A minibinder for a Roadblock/LAMTOR2 domain

A phenylalanine at the end of an exposed β-strand marks this site, where the edge of a sheet runs alongside a helix rich in alanine and serine. The target is a Roadblock/LAMTOR2 domain-containing protein from the Terrabacteria group, possibly just one domain of it, and the binder has 65 residues. All structures and binding effects described here are computed, and none has been checked by experiment.

Target sequence: MSIQELLEQLAGDEGVKAVALVGEDGFVIESVSKEGAADLDFVGGAATSAMASSRALADHLKKGEVEEVMVEFDEGPMLLEPIQASGTTYSLVLLLAGAQNLGRVRFQLKKVRARLQEALA

Starting binder: SEEEQKKYLAAFSDLIEFLPLKVERIEIEYIPGEGDEDSVLKVIFHLKNGRLTIYIFLKPDENNQ

Predicted structure:
Amino acid sequence: MSIQELLEQLAGDEGVKAVALVGEDGFVIESVSKEGAADLDFVGGAATSAMASSRALADHLKKGEVEEVMVEFDEGPMLLEPIQASGTTYSLVLLLAGAQNLGRVRFQLKKVRARLQEALA
Amino acid sequence: SEEEQKKYLAAFSDLIEFLPLKVERIEIEYIPGEGDEDSVLKVIFHLKNGRLTIYIFLKPDENNQ
């Protein structure tokens, strides 16, 4: 499956409002938005800044490696997951309708994650 | 402590300016995982008119003893 098709599969969940794959530089590589518009500059910048800051904090406090980050915005949570592929770390970003959707969405992420890593290799 | 606040603000400086946030104080709570649950760093940004929370889910250390 293509990267676009994999993101569309994640966005198929009704609790997911948008999905974006973000590079290390903060630019959105591919995205799917159900309402046809997402502020991609905001998504890329917020994801990159939040992930970098979270790693720096975990290192400072000696609490280990970051697995996922969730930012609770008023519009709904933003879920961030690092994807390591071909020596590059990407951020997979999901904008959720609400925190109660998190469990179902994280389950779907596990199903898509490996295929996404293969597509990025 | 004021020294820790300065370090927290520095770690999040890019995010604070990007959103932006008018941060008065940053509170951090470490919530150790139980059983197979992830440990979490809960970061609360106390703002003039509310707060923003970030949850940092940490990988289990297979042999962190």

The binder's first helix lies along the target helix, from target Phe42 to His60. Its third strand extends the target's sheet through backbone hydrogen bonds between target Glu65 and Glu72, reaching toward target Phe73. Each variant is made from the best design so far, the reference, and compared with it. Mutations are always in the binder.

The first variant changes Leu15 to Lys and Ile28 to Met, and predicted affinity is much lower. Leu15 covers target Ser49 and Ala50, whereas lysine offers only a hydrogen bond to Ser49 involving the backbone. Residue 28 moves from target Leu57 to Leu61, and binder Tyr8 also leaves Leu57. A charge on this small, neutral patch is a plausible cause, though either mutation could contribute.

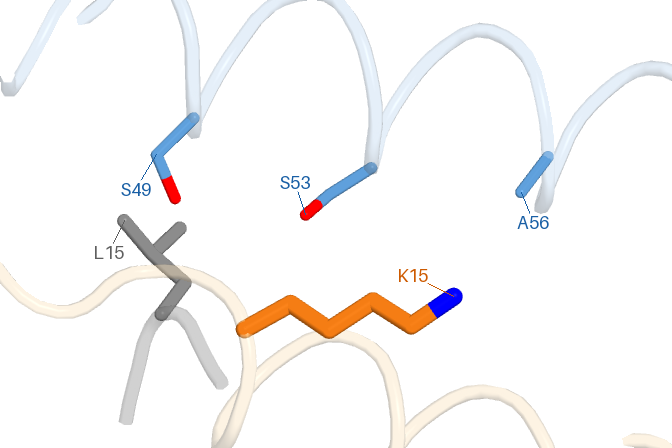
Leu15 to Lys near target Ser49, Ser53 and Ala56, with the old binder laid onto the new pose; old side chains are gray, new ones orange and target residues blue. Only one of the repeated predictions is pictured each time, with dashes for its possible hydrogen bonds; a bond that most other predictions lack is treated as absent in the text.

With Ile54 to Val and Tyr55 to Arg, the ranking hardly moves. Valine still touches target Val71. Arginine keeps the backbone bond and contact with target Met70 and replaces the ring's contact with Glu72 by a salt bridge. Exposed salt bridges compete with water, which may explain the lack of gain.

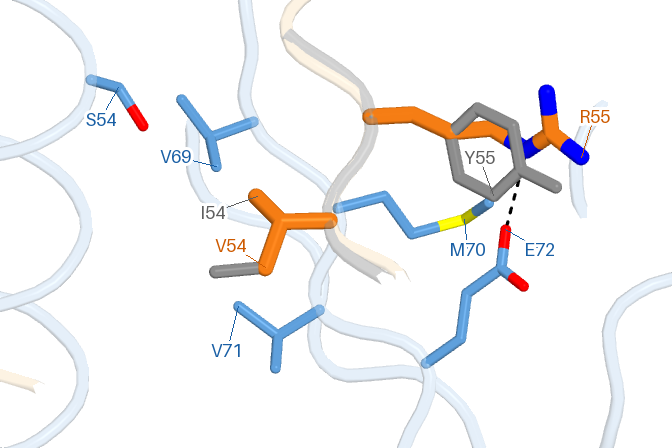
Tyr55 to Arg and Ile54 to Val, with target Met70, Val71 and Glu72.

Tyr8 to Met, Leu15 to Glu and Phe57 to Pro together rank far worse. The complex cannot be placed reliably, so only the old contacts offer clues. Phe57 makes backbone bonds with target Glu67 and Glu68, and proline has no amide hydrogen to donate. The binder helix also gives up a ring against target Leu57 and puts a charge by Ala50.

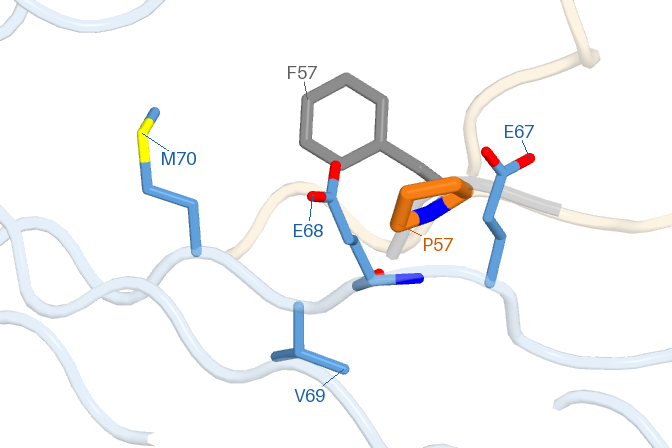
Phe57 to Pro near target Glu67 and Glu68, with the variant laid onto the earlier pose.

The next variant combines Asp14 to Tyr, Leu19 to Phe and Leu41 to Asp, and the modelled interface deteriorates. Asp41 forms a salt bridge with target Lys63 but abandons Ala58 and Leu61, probably a poor trade for nonpolar cover. Phe19 keeps target Phe42 and loses Phe73, while residue 14 still only grazes target Ser49.

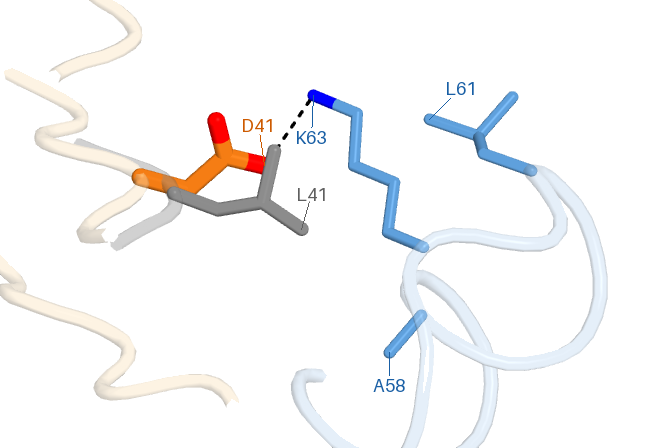
Leu41 to Asp, with target Ala58, Leu61 and Lys63.

Leu15 to Val with Leu19 to Met is expected to hurt. Both keep their partners, target Ser49 and Ala50 for the first and Phe42 and Phe73 for the second, although binder Tyr8 slips off target Leu57. The contacts explain little; leucine may simply fit these spaces better.

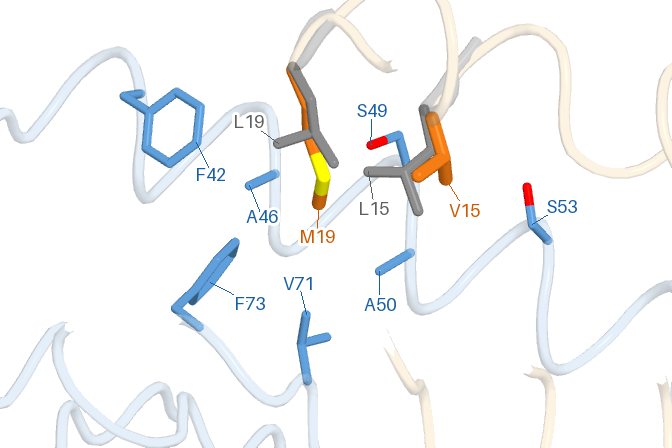
Leu15 to Val and Leu19 to Met, with target Phe42, Ser49, Ala50 and Phe73.

Changing Tyr30 to Phe and Leu58 to Met leaves predicted affinity about level. The ring stays against target Lys63 without its hydroxyl. Methionine adds target Ala58 and Glu65 to leucine's contacts with Lys63 and Val66, but the salt bridge from binder Asp38 to target Arg106 disappears.

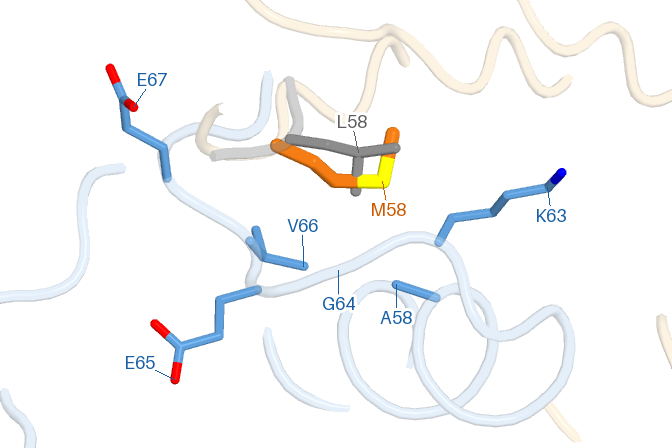
Leu58 to Met, with target Ala58, Lys63, Glu65 and Val66.

A variant carrying Phe18 to Glu, Thr53 to Arg and Lys59 to Pro ranks far worse. No dependable pose emerges. Phe18 normally lies over target Phe42, Gly45 and Ala46, an unpromising surface for a carboxylate. Proline may also disrupt residue 59's backbone bond with target Glu65, and it removes the salt bridge there. The effect of Arg53, opposite target Glu72, cannot be separated from these.

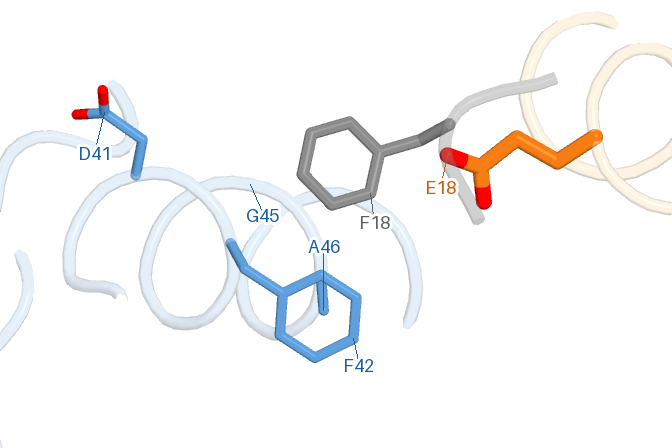
Phe18 to Glu near target Phe42, Gly45 and Ala46, with the variant laid onto the earlier pose.

Ala11 to His and Tyr55 to Trp make no appreciable difference to the ranking. Histidine retains the backbone hydrogen bond with target Ser53 and reaches Ala56, Leu57 and His60. Tryptophan keeps tyrosine's contacts and adds a hydrogen bond to target Glu72. Both positions evidently have room, but the extra contacts bring no net benefit.

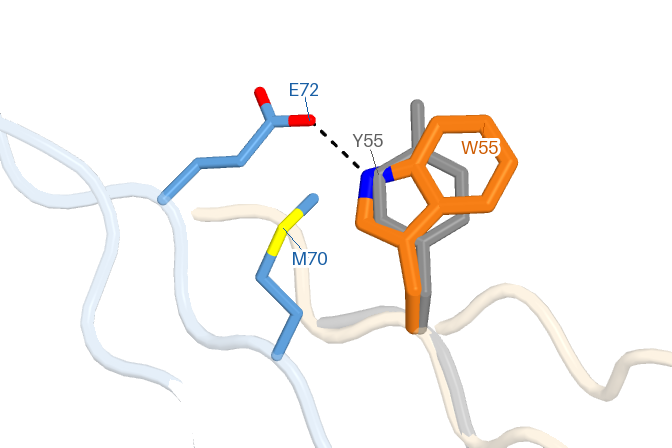
Tyr55 to Trp, with target Met70 and Glu72.

When Tyr8 goes to His and Leu19 to Tyr, the modelled interface deteriorates sharply. The smaller His8 scarcely reaches target Leu57. Tyr19 still meets target Phe42 and Phe73, but neighbouring binder Leu15 loses target Ser49. Both nonpolar contacts receive a more polar side chain, which may loosen the helix at each end.

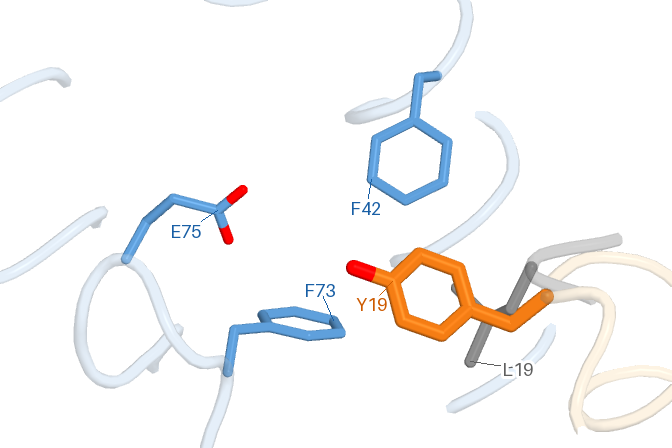
Leu19 to Tyr, with target Phe42, Phe73 and Glu75.

Tyr8 to Thr, Ile56 to Arg and Leu58 to Asp give a much lower predicted affinity. The binder's position becomes uncertain. In the reference, Ile56 and Leu58 both rest against target Val66, so this pose would bury charges, with the aspartate close to the target's glutamates. Threonine is probably also too short to replace Tyr8 on target Leu57.

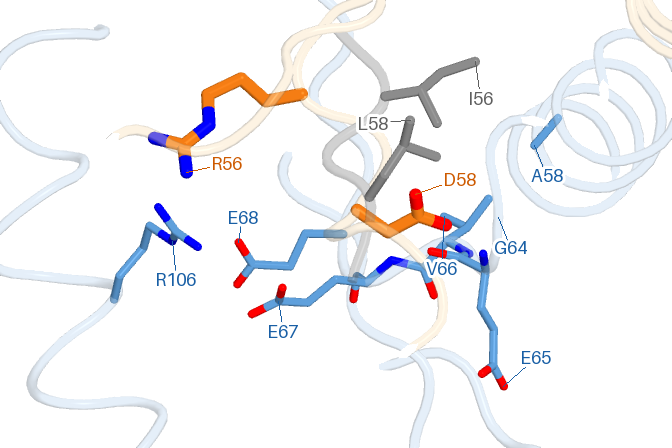
Ile56 to Arg and Leu58 to Asp near target Glu65, Val66 and Glu67, with the variant laid onto the earlier pose.

Pairing Tyr30 to Phe with Leu41 to Ile has a neutral effect on the ranking. Isoleucine covers target Ala58, Leu61 and Lys63 as leucine does, though binder Leu19 loses target Phe73. Phe30 again stays on Lys63, suggesting that the hydroxyl is dispensable.

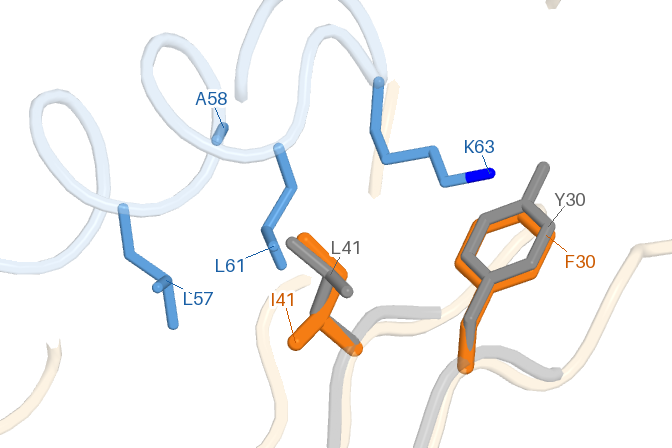
Leu41 to Ile and Tyr30 to Phe, with target Ala58, Leu61 and Lys63.

Lys7 to His, Ile56 to Tyr and Lys59 to His are together expected to hurt badly. His7 gains a hydrogen bond to target His60, and His59 exchanges the salt bridge with target Glu65 for a hydrogen bond to Glu67. Tyr56 adds target Leu57 and Val69 to Ser54 and Val66. Yet binder Tyr8, Leu19 and Leu41 lose target Leu57, Phe73 and Ala58 respectively, as though the ring were wedging the surfaces apart.

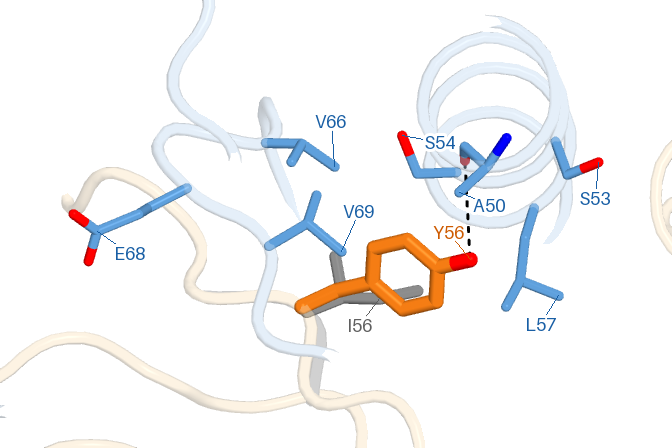
Ile56 to Tyr, with target Ser54, Leu57, Val66 and Val69.

With Asp14 to Pro and Phe57 to Ile, the modelled interface improves. Proline settles against target Ser49, which aspartate only brushes, and binder Ala11 now touches target Ala56 and Leu57. Ile57 preserves the backbone bonds with target Glu67 and Glu68, and its β-branched shape suits a strand. Either mutation could be responsible, and the gain comes despite losing the bridge from binder Asp38 to target Arg106. Both enter the reference.

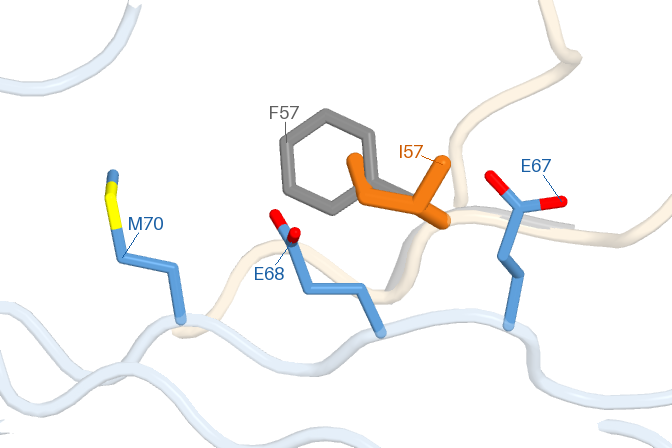
Phe57 to Ile, with target Glu67, Glu68 and Met70.

Thr53 to Leu together with Ile56 to Arg ranks worse. The binder strand slides by one residue: Ile54 takes over the backbone bond with target Glu72, and Leu53 replaces binder Leu52 against target Val71 and Phe73. Arg56 leaves target Ser54 and Val66 to pair with Met70 and form a salt bridge with Glu72. Binder Arg51 gains a bridge to target Asp74, while binder Leu41 loses target Ala58. The slide may be a way of keeping Arg56 unburied.

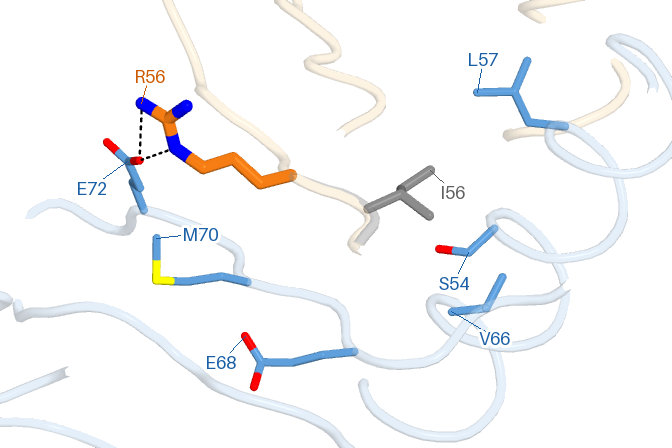
Ile56 to Arg, with target Ser54, Val66, Met70 and Glu72.

Predicted affinity is higher after Ala11 to Ile, Tyr55 to Ile and Lys59 to Val. Ile11 keeps the backbone bond with target Ser53 and spreads over Ser53, Ala56, Leu57 and His60. Histidine reached much the same patch without a gain, so nonpolar character may matter. Ile55 and Val59 keep their backbone bonds with target Met70 and Glu65. Their preference for strands may outweigh losing the ring's contact with target Glu72 and the salt bridge with Glu65. All three are carried forward, with the credit unresolved.

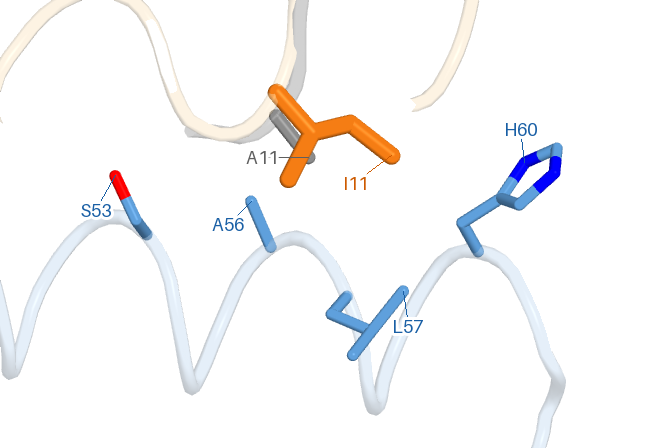
Ala11 to Ile, with target Ser53, Ala56, Leu57 and His60.

His46 to Arg and Ile56 to Arg lower the predicted affinity. Residue 46 has no consistent target contact either way. Arg56 again leaves target Ser54 and Val66 for Met70 and Glu72, suggesting the same slide. Binder Leu19 loses target Phe42 and Phe73, and binder Leu52 loses target Val71. New salt bridges to target Glu72 and Asp74 apparently cannot compensate.

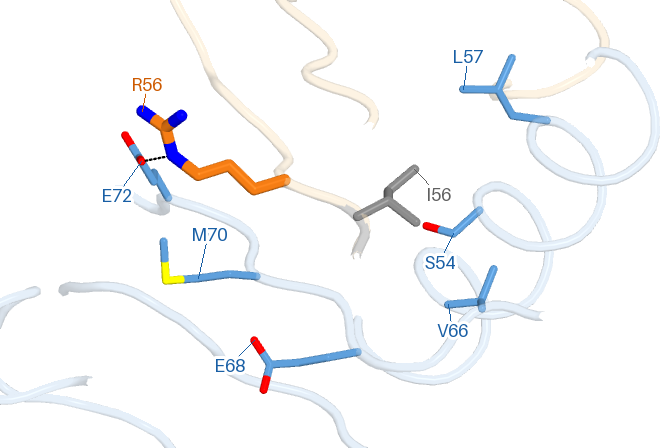
Ile56 to Arg, with target Val66, Glu68, Met70 and Glu72.

The combination of Ile11 to Val, Phe12 to Lys and Phe18 to Trp ranks far worse. Residues 11 and 12 both lose their hold on target Ser53 and Leu57. Tryptophan leaves target Phe42 and Gly45 and reaches toward Ala50, Val71 and Phe73. With binder Lys7 also off target His60, and binder Leu19 off Phe42, the whole helix seems displaced.

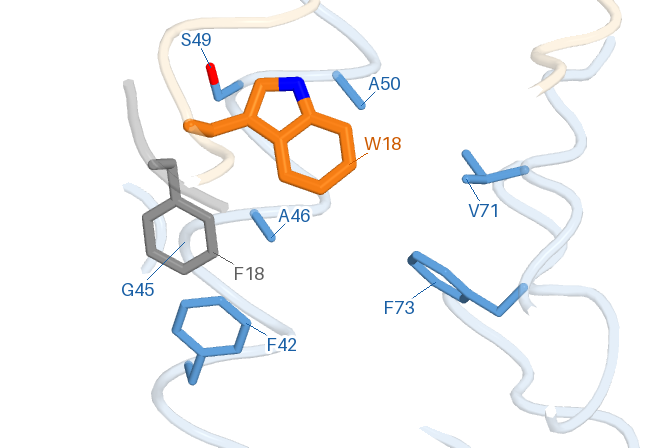
Phe18 to Trp, with target Phe42, Ala46, Ala50, Val71 and Phe73.

Asp38 to Pro with Thr53 to Leu is expected to help. Proline removes a negative charge near target Glu67 and makes little contact itself. The strand slides as before, with Leu53 on target Val71 and Phe73, Ile54 paired with target Glu72 and Arg51 bridging to target Asp74. Leu53 ranked worse alongside Arg56; here residue 56 remains isoleucine and the strand is richer in β-branched residues, which may suit the new register. Relief of repulsion could also contribute. This becomes the reference.

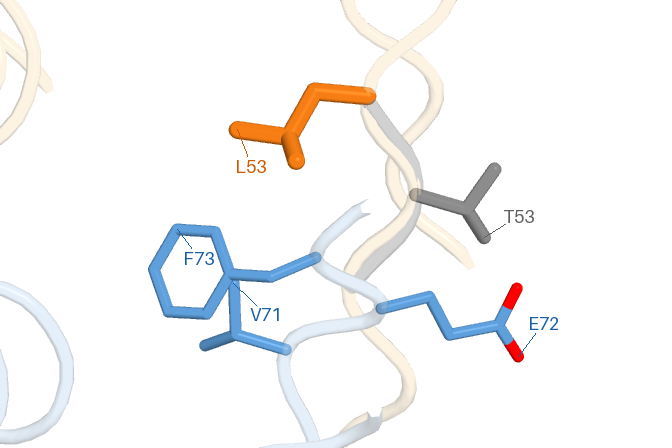
Thr53 to Leu, with target Val71, Glu72 and Phe73.

Under Leu15 to Arg, Phe18 to Tyr and Ile54 to Gln, the modelled interface deteriorates markedly. Arg15 touches target Ala50 but loses Ser49, which Tyr18 adds to the ring's usual partners. Gln54 keeps the backbone pairing with target Glu72 but no longer rests against it. Binder Leu19 loses both target phenylalanines and binder Leu53 loses target Val71, consistent with polar groups disturbing this nonpolar cluster.

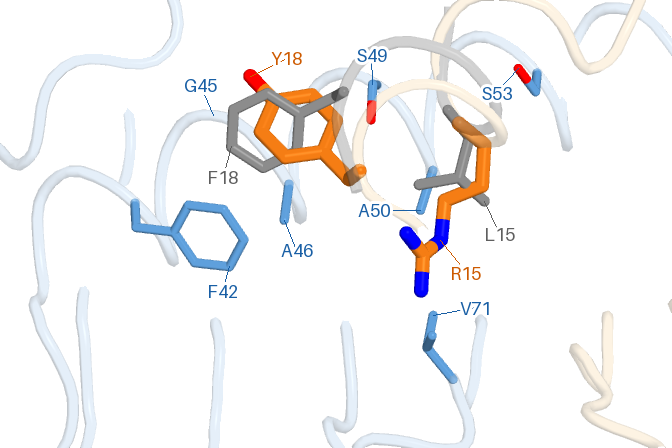
Phe18 to Tyr and Leu15 to Arg, with target Phe42, Ala46, Ser49 and Ala50.

The best design therefore carries Ala11 to Ile, Asp14 to Pro, Asp38 to Pro, Thr53 to Leu, Tyr55 to Ile, Phe57 to Ile and Lys59 to Val. It ranks far better than the start, and its interface is predicted with confidence.

Final binder: SEEEQKKYLAIFSPLIEFLPLKVERIEIEYIPGEGDEPSVLKVIFHLKNGRLLIIIILVPDENNQ

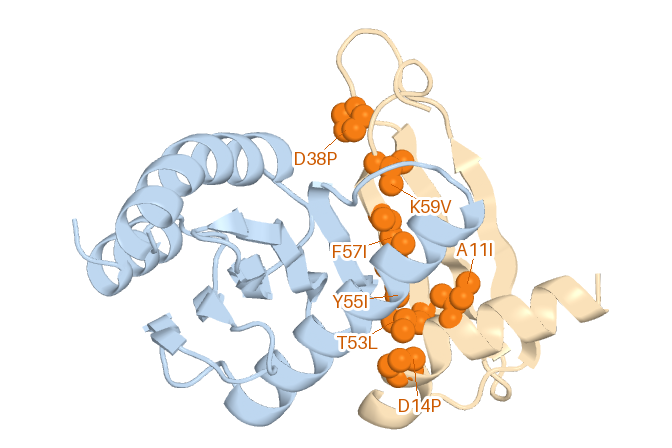
The final complex, with the target pale blue, the binder pale orange and the side chains that differ from the start as orange spheres.

Against the target helix, the predictions favor a continuous nonpolar face: binder Tyr8, Ile11 and Phe12 around target Leu57, Pro14 and Leu15 by target Ser49, and Phe18 and Leu19 on target Phe42. Binder position 41 suits leucine or isoleucine against target Ala58 and Leu61. Along the sheet edge they favor an aliphatic, largely β-branched strand. In the final register, binder Ile54, Ile56 and Leu58 make the backbone bonds with target Glu72, Met70, Glu67 and Glu68, while binder Leu53, Ile55 and Ile57 cover target Phe73, Val71 and Val66.

Since mutations always come in groups, individual preferences remain inferences. Even so, the predictions argue against charges on the nonpolar face, especially at binder position 15, against proline in the pairing strand, and against bulky or charged replacements for binder Ile56. Despite the target's many glutamates, they give no reason to sacrifice nonpolar contact for a salt bridge.